# Mutating an antibody Fv against the KDM5C ARID domain

Target, the ARID domain of mouse lysine-specific demethylase 5C: TRVKLNYLDQIAKFWEIQGSSLKIPNVERRILDLYSLSKIVVEEGGYETICKDRRWARVAQRLNYPPGKNIGSLLRSHYERIVYPYEMYQS

Starting Fv: VH: EVQLVQSGAEVKKPGESLKISCKGSGYDFTKFYIGWVRQMPGKGLEWMGIILPALSNTRYSPSFQGQVTISADKSITTAYLQWSSLKASDTAMYYCARLKNPNKKDDSLLWGQGTLVTVSS VL: DIVMTQTPLSSPVTLGQPASISCRSSQSLVLLTGKNELSWLQQRPGQPPRLLIYEASNRASGVPDRFSGSGAGTDFTLKISRVEAEDVGVYYCMQDKRYPLTFGGGTKVEIK

Folding the sequences together gives this model.
């Protein structure tokens, strides 16, 4: 929890300085867990590997989303827009 | 050694243009925001704006929006503060500062030595 | 914009005596983690600013332990337990929770 809160503080500050406010999307009526999303993407080999291997559905599965609703595609979109720029700044 | 080195003092007349520089060295220039701070004679500190050099993404404080241009050149690890037409009220000390990066074990907001700009008719 | 208000404006102090500086913000500086995005800076005559305290209460590297920061939310204090001649200068609080970043108006510490 404390590690997750620190992650949220840092990513929110990154976007604030960029001139945007961080708006965390809801996916399947739950607030998207950006921290878990970030960790799972790293564990699966990173954004480019997941795209190349077409494994965004596995990312959705690991976040405990139901299969078969294009949730993987939606998570890719949210990761690209919100998490990926922050992660590139961090690396 | 991590440092920010600013260009030298300037004496200018109203209406002239000016570009002052802040060269960062000893660290990854693209990973840290650089901000500019004005200190008018005998006055306090004011943030003017910040830039993230990797993205050339600049944010200005409202009172400085449209008054100056902040830019960076990654290839020479240098940030700039620029006026198209100076006013006497621009007379001040100008500092660049490197902001903390919370994901680095860096314990300092780092300051340049300052550039004195004098604008008089 | 978050307005930072410092008091006093000037703090003349006898050598070896304490000094206390207040900073109030117009909005809470608290993060989700409970950390406060409040820093204290020292500017000695003729020098650029220097970081003293970050996150309200943490001393920066090389800062003597006679400097201490306290407070949370909107109300913060910098204390110098025993003022020395080298402590003469202007002290600023600064917030970096919200853009634009803002400073307090400064407090001049001087030896009387």
């Amino acid at each position: 929890t404390r590690v997750k809160l620190n992650y949220l503080d840092q990513i929110a500050k990154f976007w604030e300085i960029q001139g945007s406010s961080l708006k965390i999307p809801n996916v399947e009526r739950r607030i998207l867990d950006l921290y878990s999303l970030s960790k799972i993407v790293v564990e699966e080999g990173g954004y480019e590997t997941i795209c190349k291997d077409r494994r965004w559905a596995r990312v959705a599965q690991r976040l405990n989303y139901p299969p078969g609703k294009n949730i993987g595609s939606l998570l890719r979109s949210h990761y690209e827009r919100i998490v990926y720029p922050y992660e590139m700044y961090q690396s | 050694e991590v440092q920010l080195v600013q260009s030298g003092a300037e004496v200018k007349k109203p209406g002239e243009s000016l570009k002052i520089s802040c060269k960062g060295s000893g660290y990854d220039f693209t990973k840290f925001y650089i901000g500019w701070v004005r200190q008018m004679p005998g006055k306090g500190l004011e943030w003017m704006g910040i830039i993230l050099p990797a993205l050339s993404n600049t944010r200005y404080s409202p009172s400085f929006q449209g008054q100056v241009t902040i830019s960076a050149d990654k290839s020479i690890t240098t940030a700039y503060l620029q006026w198209s037409s100076l006013k006497a009220s621009d007379t001040a000390m100008y500092y660049c500062a490197r902001l903390k990066n919370p994901n680095k074990k860096d314990d300092s907001l780092l300051w340049g030595q300052g550039t004195l700009v004098t604008v008089s008719s | 914009d978050i307005v930072m208000t410092q008091t006093p404006l000037s703090s003349p102090v006898t050598l070896g005596q304490p000094a206390s500086i207040s900073c109030r913000s117009s909005q809470s500086l608290v993060l989700l983690t409970g950390k406060n995005e409040l820093s204290w800076l020292q500017q000695r005559p003729g020098q650029p600013p220097r970081l003293l305290i970050y996150e309200a209460s943490n001393r920066a590297s090389g800062v003597p332990d006679r400097f201490s920061g306290s407070g949370a939310g909107t109300d913060f204090t910098l204390k110098i337990s025993r003022v020395e001649a080298e402590d003469v200068g202007v002290y600023y609080c600064m917030q970096d929770k919200r853009y634009p970043l803002t400073f307090g108006g400064g407090t001049k510490v001087e030896i009387k």

The site is mostly helical. The light chain (LC) meets L5, N6, D9, K13 and E16, while the heavy chain (HC) covers Q10, I17, Q18 and the region around Y89. Binder residues carry HC or LC, and unprefixed residues are the target's. Numbering is sequential along each chain.

All structures and binding changes are computed, not measured. Each design mutates the parent, the best sequence so far.

## Design 1: HC I50M + LC T33K

HC I50 rests against I17, while LC T33 touches L5 and N6 and hydrogen-bonds to D9. The pair is predicted to weaken binding severely. No reliable pose emerges, so the cause is unclear, and the starting Fv remains the parent.

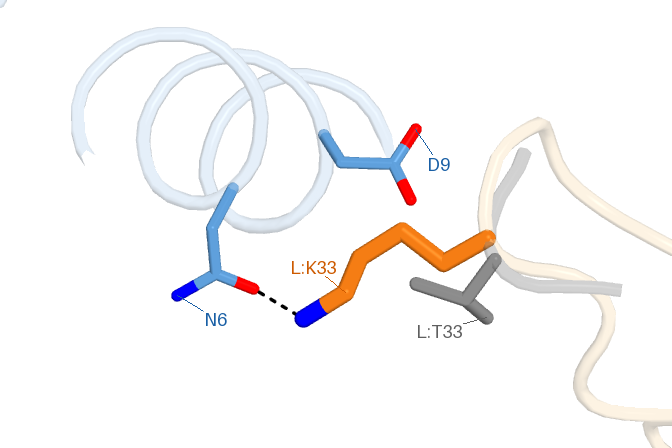
LC T33K near N6 and D9, with the parent overlaid on the new pose (old side chain gray, new orange, target blue). Only one of the repeated predictions is pictured each time, with dashes for its possible hydrogen bonds; the discussion ignores those that don't recur across predictions.

## Design 2: HC P102I + LC Y99S

HC P102 contacts Q10, and the LC Y99 backbone hydrogen-bonds to E16. This design is predicted to improve binding and becomes the parent. HC I102 reaches both Q10 and Y89. LC S99 bonds backbone to backbone with E16 and touches I17, while LC R98 gains a salt bridge to E16. Better packing at either position may contribute.

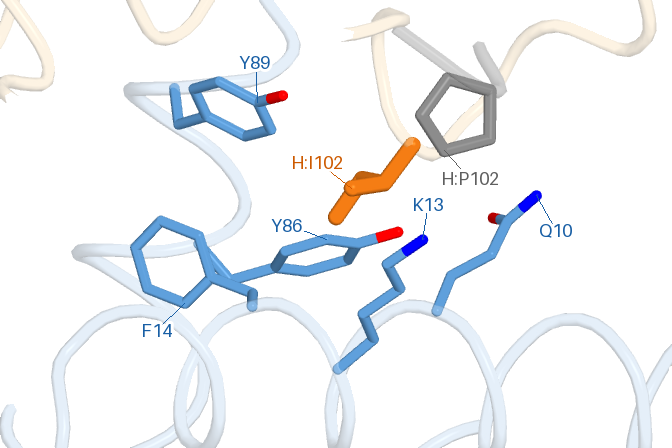
HC P102I with Q10, K13, F14, Y86 and Y89.

## Design 3: LC L32K + LC D96L + LC R98K

LC L32 lies against L5, L8 and D9. LC D96 and LC R98 form salt bridges with K13 and E16, respectively. Predicted binding is greatly impaired, and the parent stays. The model finds no dependable pose, though losing a nonpolar contact and a partner for K13 is plausibly costly.

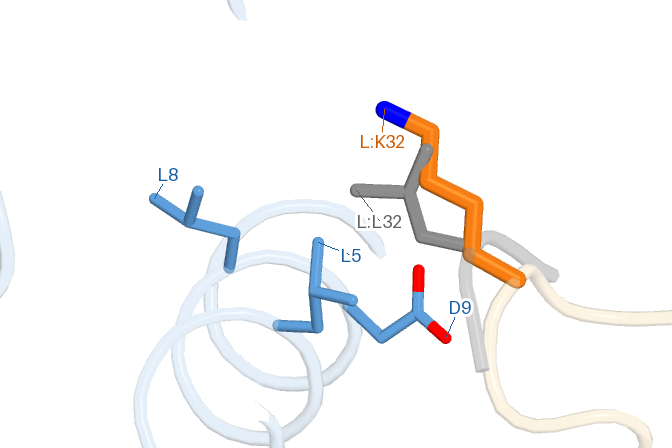
LC L32K beside L5, L8 and D9.

## Design 4: HC K105E + LC S99Y

HC K105 has no stable target contact, while LC S99 bonds to E16 and touches I17. The mutations are predicted to weaken binding slightly and are dropped. HC E105 makes no lasting contact either. The restored tyrosine still bonds to E16 but loses I17, suggesting that serine fits a little better.

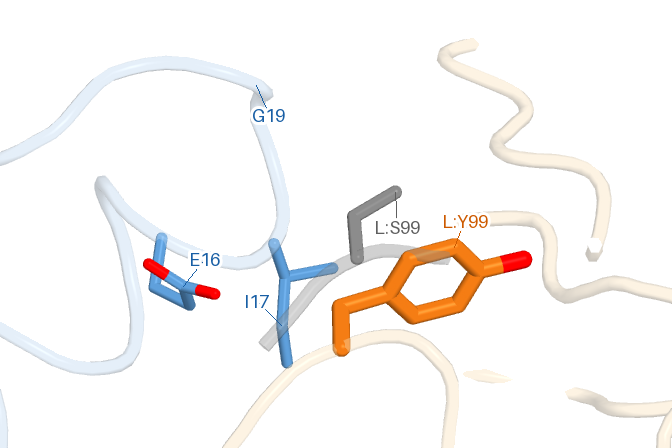
LC S99Y with E16, I17 and G19.

## Design 5: LC L31H + LC E37W

LC L31 sits against D9, and LC E37 forms a salt bridge with K13. Binding is predicted to weaken sharply, so neither mutation is kept. LC H31 adds a hydrogen bond to D9, but the LC T33 backbone loses its own. LC W37 only presses against K13, and its bulky ring is probably a poor substitute for a polar partner.

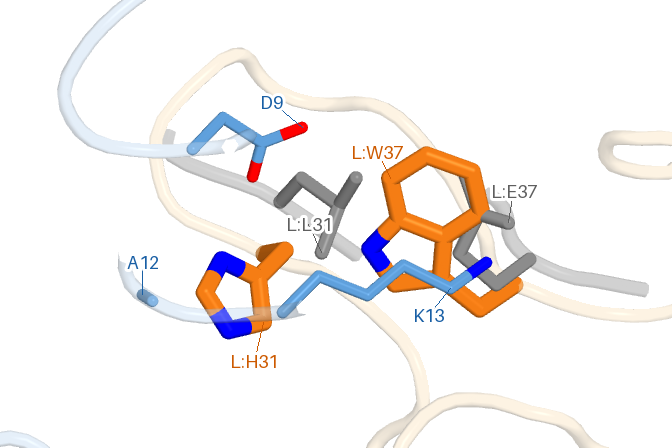
LC L31H + LC E37W around D9, A12 and K13.

## Design 6: HC K31A + HC R59Q

HC K31 and HC R59 hydrogen-bond to the backbones of S91 and Q18, respectively. The combination is predicted to impair binding and is set aside. HC Q59 preserves the Q18 contacts, whereas HC A31 merely grazes Y89. The loss may reflect the missing S91 bond and reduced packing against I17 and Q10.

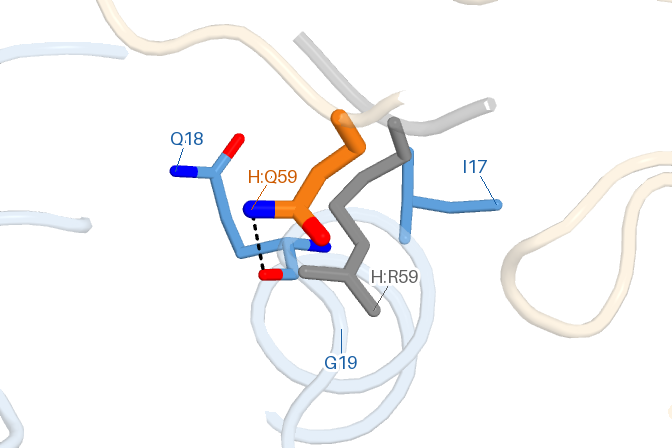
HC R59Q next to I17, Q18 and G19.

## Design 7: HC I102L + LC D96Y

HC I102 contacts Q10 and Y89, and LC D96 pairs with the charge of K13. Modelled binding weakens, leaving the parent in place. HC L102 shifts its packing to K13 and F14, and LC Y96 holds K13 through a backbone hydrogen bond. Losing either the Y89 contact or the salt bridge could be responsible.

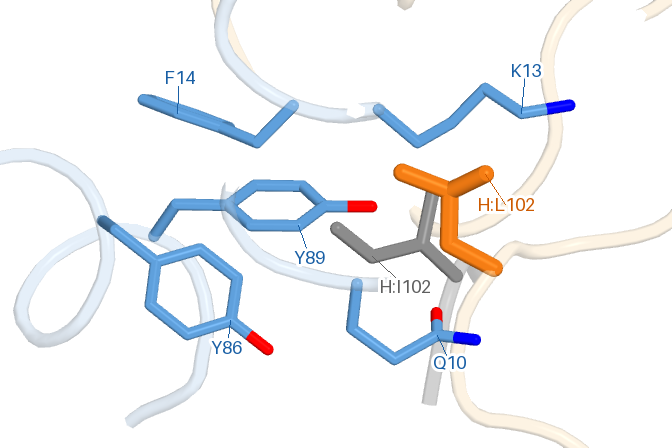
HC I102L among Q10, K13, F14, Y86 and Y89.

## Design 8: HC N57D + HC I102P

HC N57 hydrogen-bonds to Q18, while HC I102 spans Q10 and Y89. These mutations are predicted to weaken binding and are discarded. HC D57 keeps the Q18 bond, but proline packs only against Q10. This supports a role for isoleucine's reach, although the added negative charge may also matter.

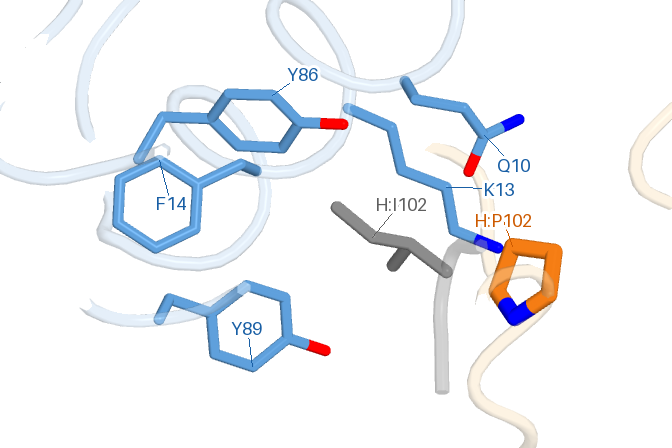
HC I102P with Q10, K13, F14, Y86 and Y89.

## Design 9: HC N103H + LC T33L

HC N103 hydrogen-bonds to Q10, Y86 and Q90. LC T33 bonds to D9 through both backbone and side chain. The prediction is impaired binding, so the parent stands. HC H103 packs more broadly, but LC L33 gives up the side-chain bond to D9 and the N6 contact. Losing the threonine hydroxyl may outweigh the extra packing.

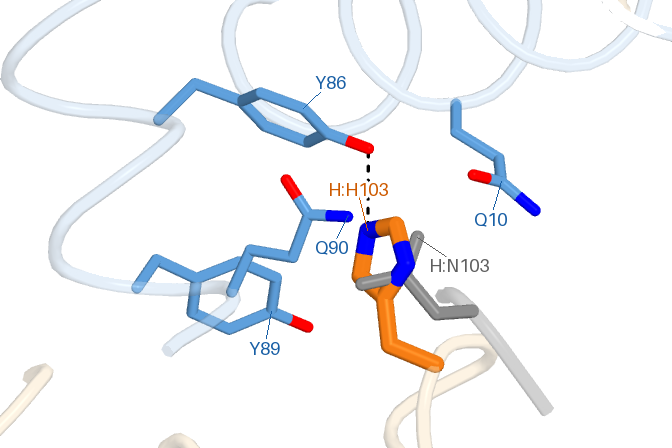
HC N103H facing Q10, Y86, Y89 and Q90.

## Design 10: HC N57S + HC N101H + LC E37Q

HC N57 bonds to Q18, HC N101 brushes Y89, and LC E37 makes a salt bridge with K13. Together the mutations are predicted to strengthen binding, and all carry forward. HC S57 retains the Q18 bond, HC H101 settles against Y89, and LC Q37 hydrogen-bonds to K13. The firmer Y89 contact may help, and a neutral amide seems sufficient beside K13 while LC D96 supplies the charge.

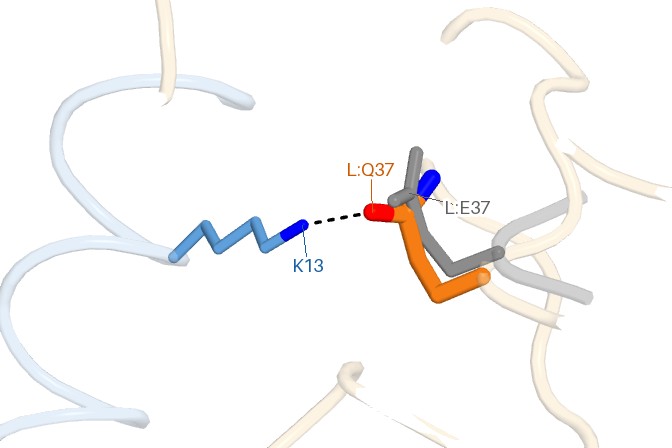
LC E37Q beside K13.

## Design 11: HC N103G + LC K97R

HC N103 now hydrogen-bonds to Y86, and LC K97 skims K13, E16 and I17. This pair is predicted to impair binding and is not adopted. Both new residues make only marginal contact. The Y86 bond disappears, as do some LC contacts with L5, K13 and E16, but the contacts do not show which loss matters.

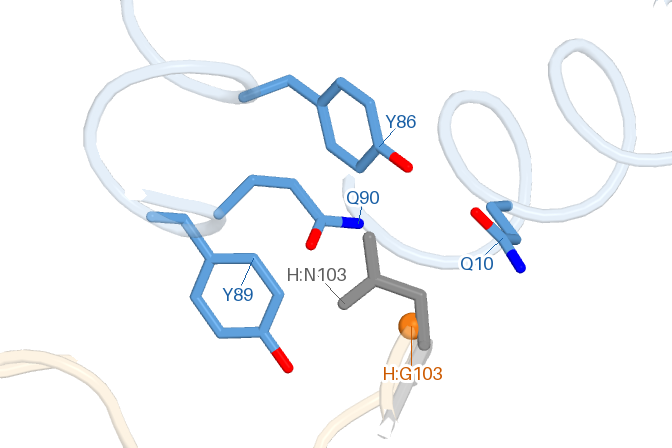
HC N103G near Q10, Y86, Y89 and Q90.

## Design 12: HC Y33M + LC T33N + LC S99R

HC Y33 contacts I17, Q18 and Y89, LC T33 bonds to D9, and LC S99 fits against E16 and I17. Replacing them is predicted to weaken binding drastically, and the parent is retained. No trustworthy pose results. Disturbing several well-connected positions at once is a likely cause, but none can be singled out.

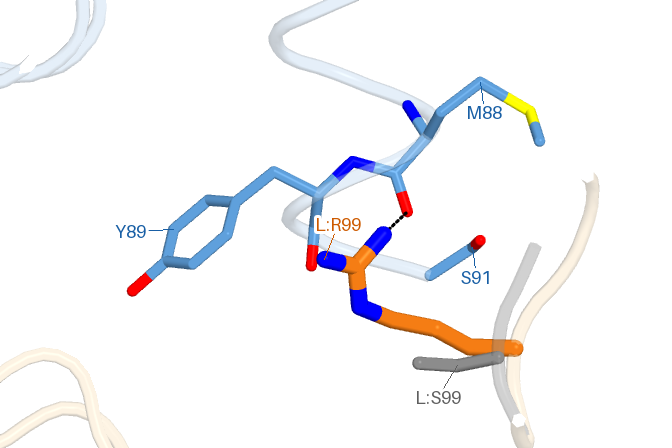
LC S99R with M88, Y89 and S91, the parent overlaid on the new pose.

## Design 13: HC A54V + HC N103G

HC A54 has no consistent target contact, and HC N103 bonds to Y86. Predicted binding improves, making this the parent. HC V54 lightly touches M88 and Y89, HC G103 grazes Q10 and Q90, and HC K31 gains packing against Y89. Added nonpolar contact may help, though these small changes explain little. Design 11 shares the glycine, so the difference appears to lie in the accompanying mutations.

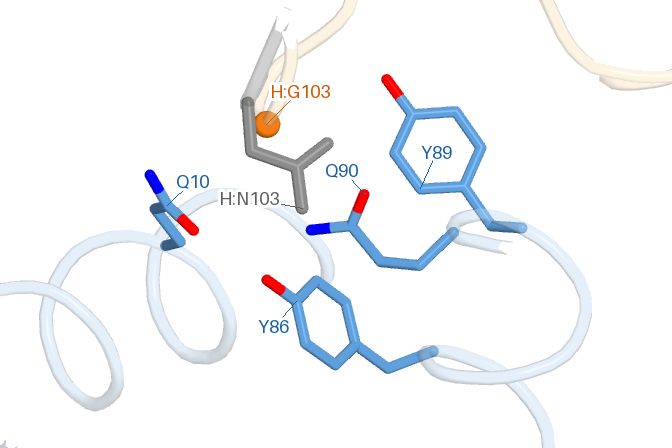
HC N103G with Q10, Y86, Y89 and Q90.

## Design 14: HC D106N + LC K97R

HC D106 lacks a lasting target contact, and LC K97 only brushes K13, E16 and I17. Predicted binding is essentially unchanged, and the parent stays. Both replacements remain peripheral, which probably explains the indifference.

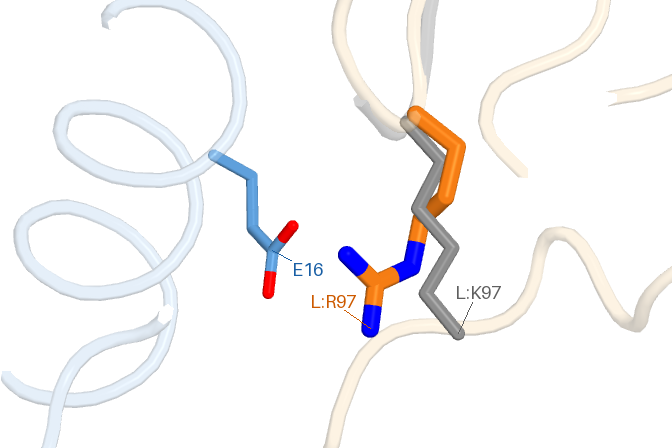
LC K97R near E16.

## Design 15: HC S57H + LC D96Y + LC L101V

HC S57 bonds to Q18, LC D96 forms a salt bridge with K13, and LC L101 just reaches I17. The design is predicted to impair binding greatly and is dropped. HC H57 bonds to the I17 and Q18 backbones, but HC Y33 loses its Q18 bond and LC V101 no longer reaches the target. As in design 7, LC Y96 removes the salt bridge, a likely contributor.

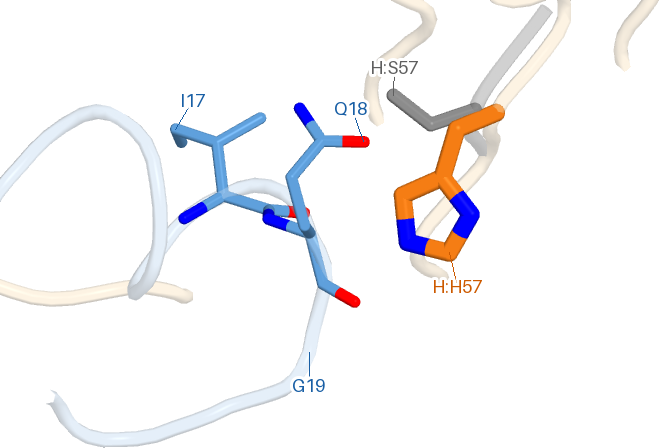
HC S57H with I17, Q18 and G19, the parent overlaid on the new pose.

## The final sequence

Design 13 is the best overall, carrying HC A54V + HC N57S + HC N101H + HC P102I + HC N103G + LC E37Q + LC Y99S. It is predicted to bind far better than the starting Fv, with a confidently modelled interface.

Final Fv: VH: EVQLVQSGAEVKKPGESLKISCKGSGYDFTKFYIGWVRQMPGKGLEWMGIILPVLSSTRYSPSFQGQVTISADKSITTAYLQWSSLKASDTAMYYCARLKHIGKKDDSLLWGQGTLVTVSS VL: DIVMTQTPLSSPVTLGQPASISCRSSQSLVLLTGKNQLSWLQQRPGQPPRLLIYEASNRASGVPDRFSGSGAGTDFTLKISRVEAEDVGVYYCMQDKRSPLTFGGGTKVEIK

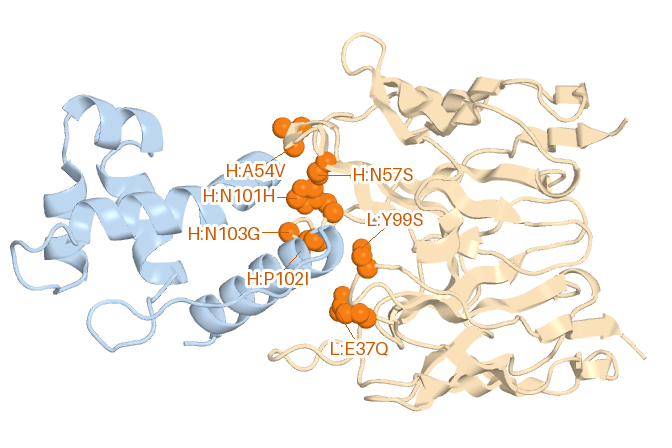
The final complex, with the target pale blue, the binder pale orange and the mutated side chains as orange spheres.

## What the predictions favor

Around F14 and Y89, the predictions favor nonpolar and ring-shaped side chains: HC L52, HC L55, HC H101 and HC I102. HC Y33 links Y89 to I17 and Q18, HC S57 gives Q18 a small polar partner, and HC K31 reaches the S91 backbone.

The target's charged residues are best met by compact polar groups: the LC T33 hydroxyl at D9, acidic LC D96 and the LC Q37 amide at K13, and small LC S99 at the E16 backbone. LC L31 and LC L32 add packing around D9 and L5.

The results argue against bulky replacements beside K13, replacing LC T33, and giving up isoleucine's reach to Y89. Because every design combines mutations, these preferences for individual positions remain inferences.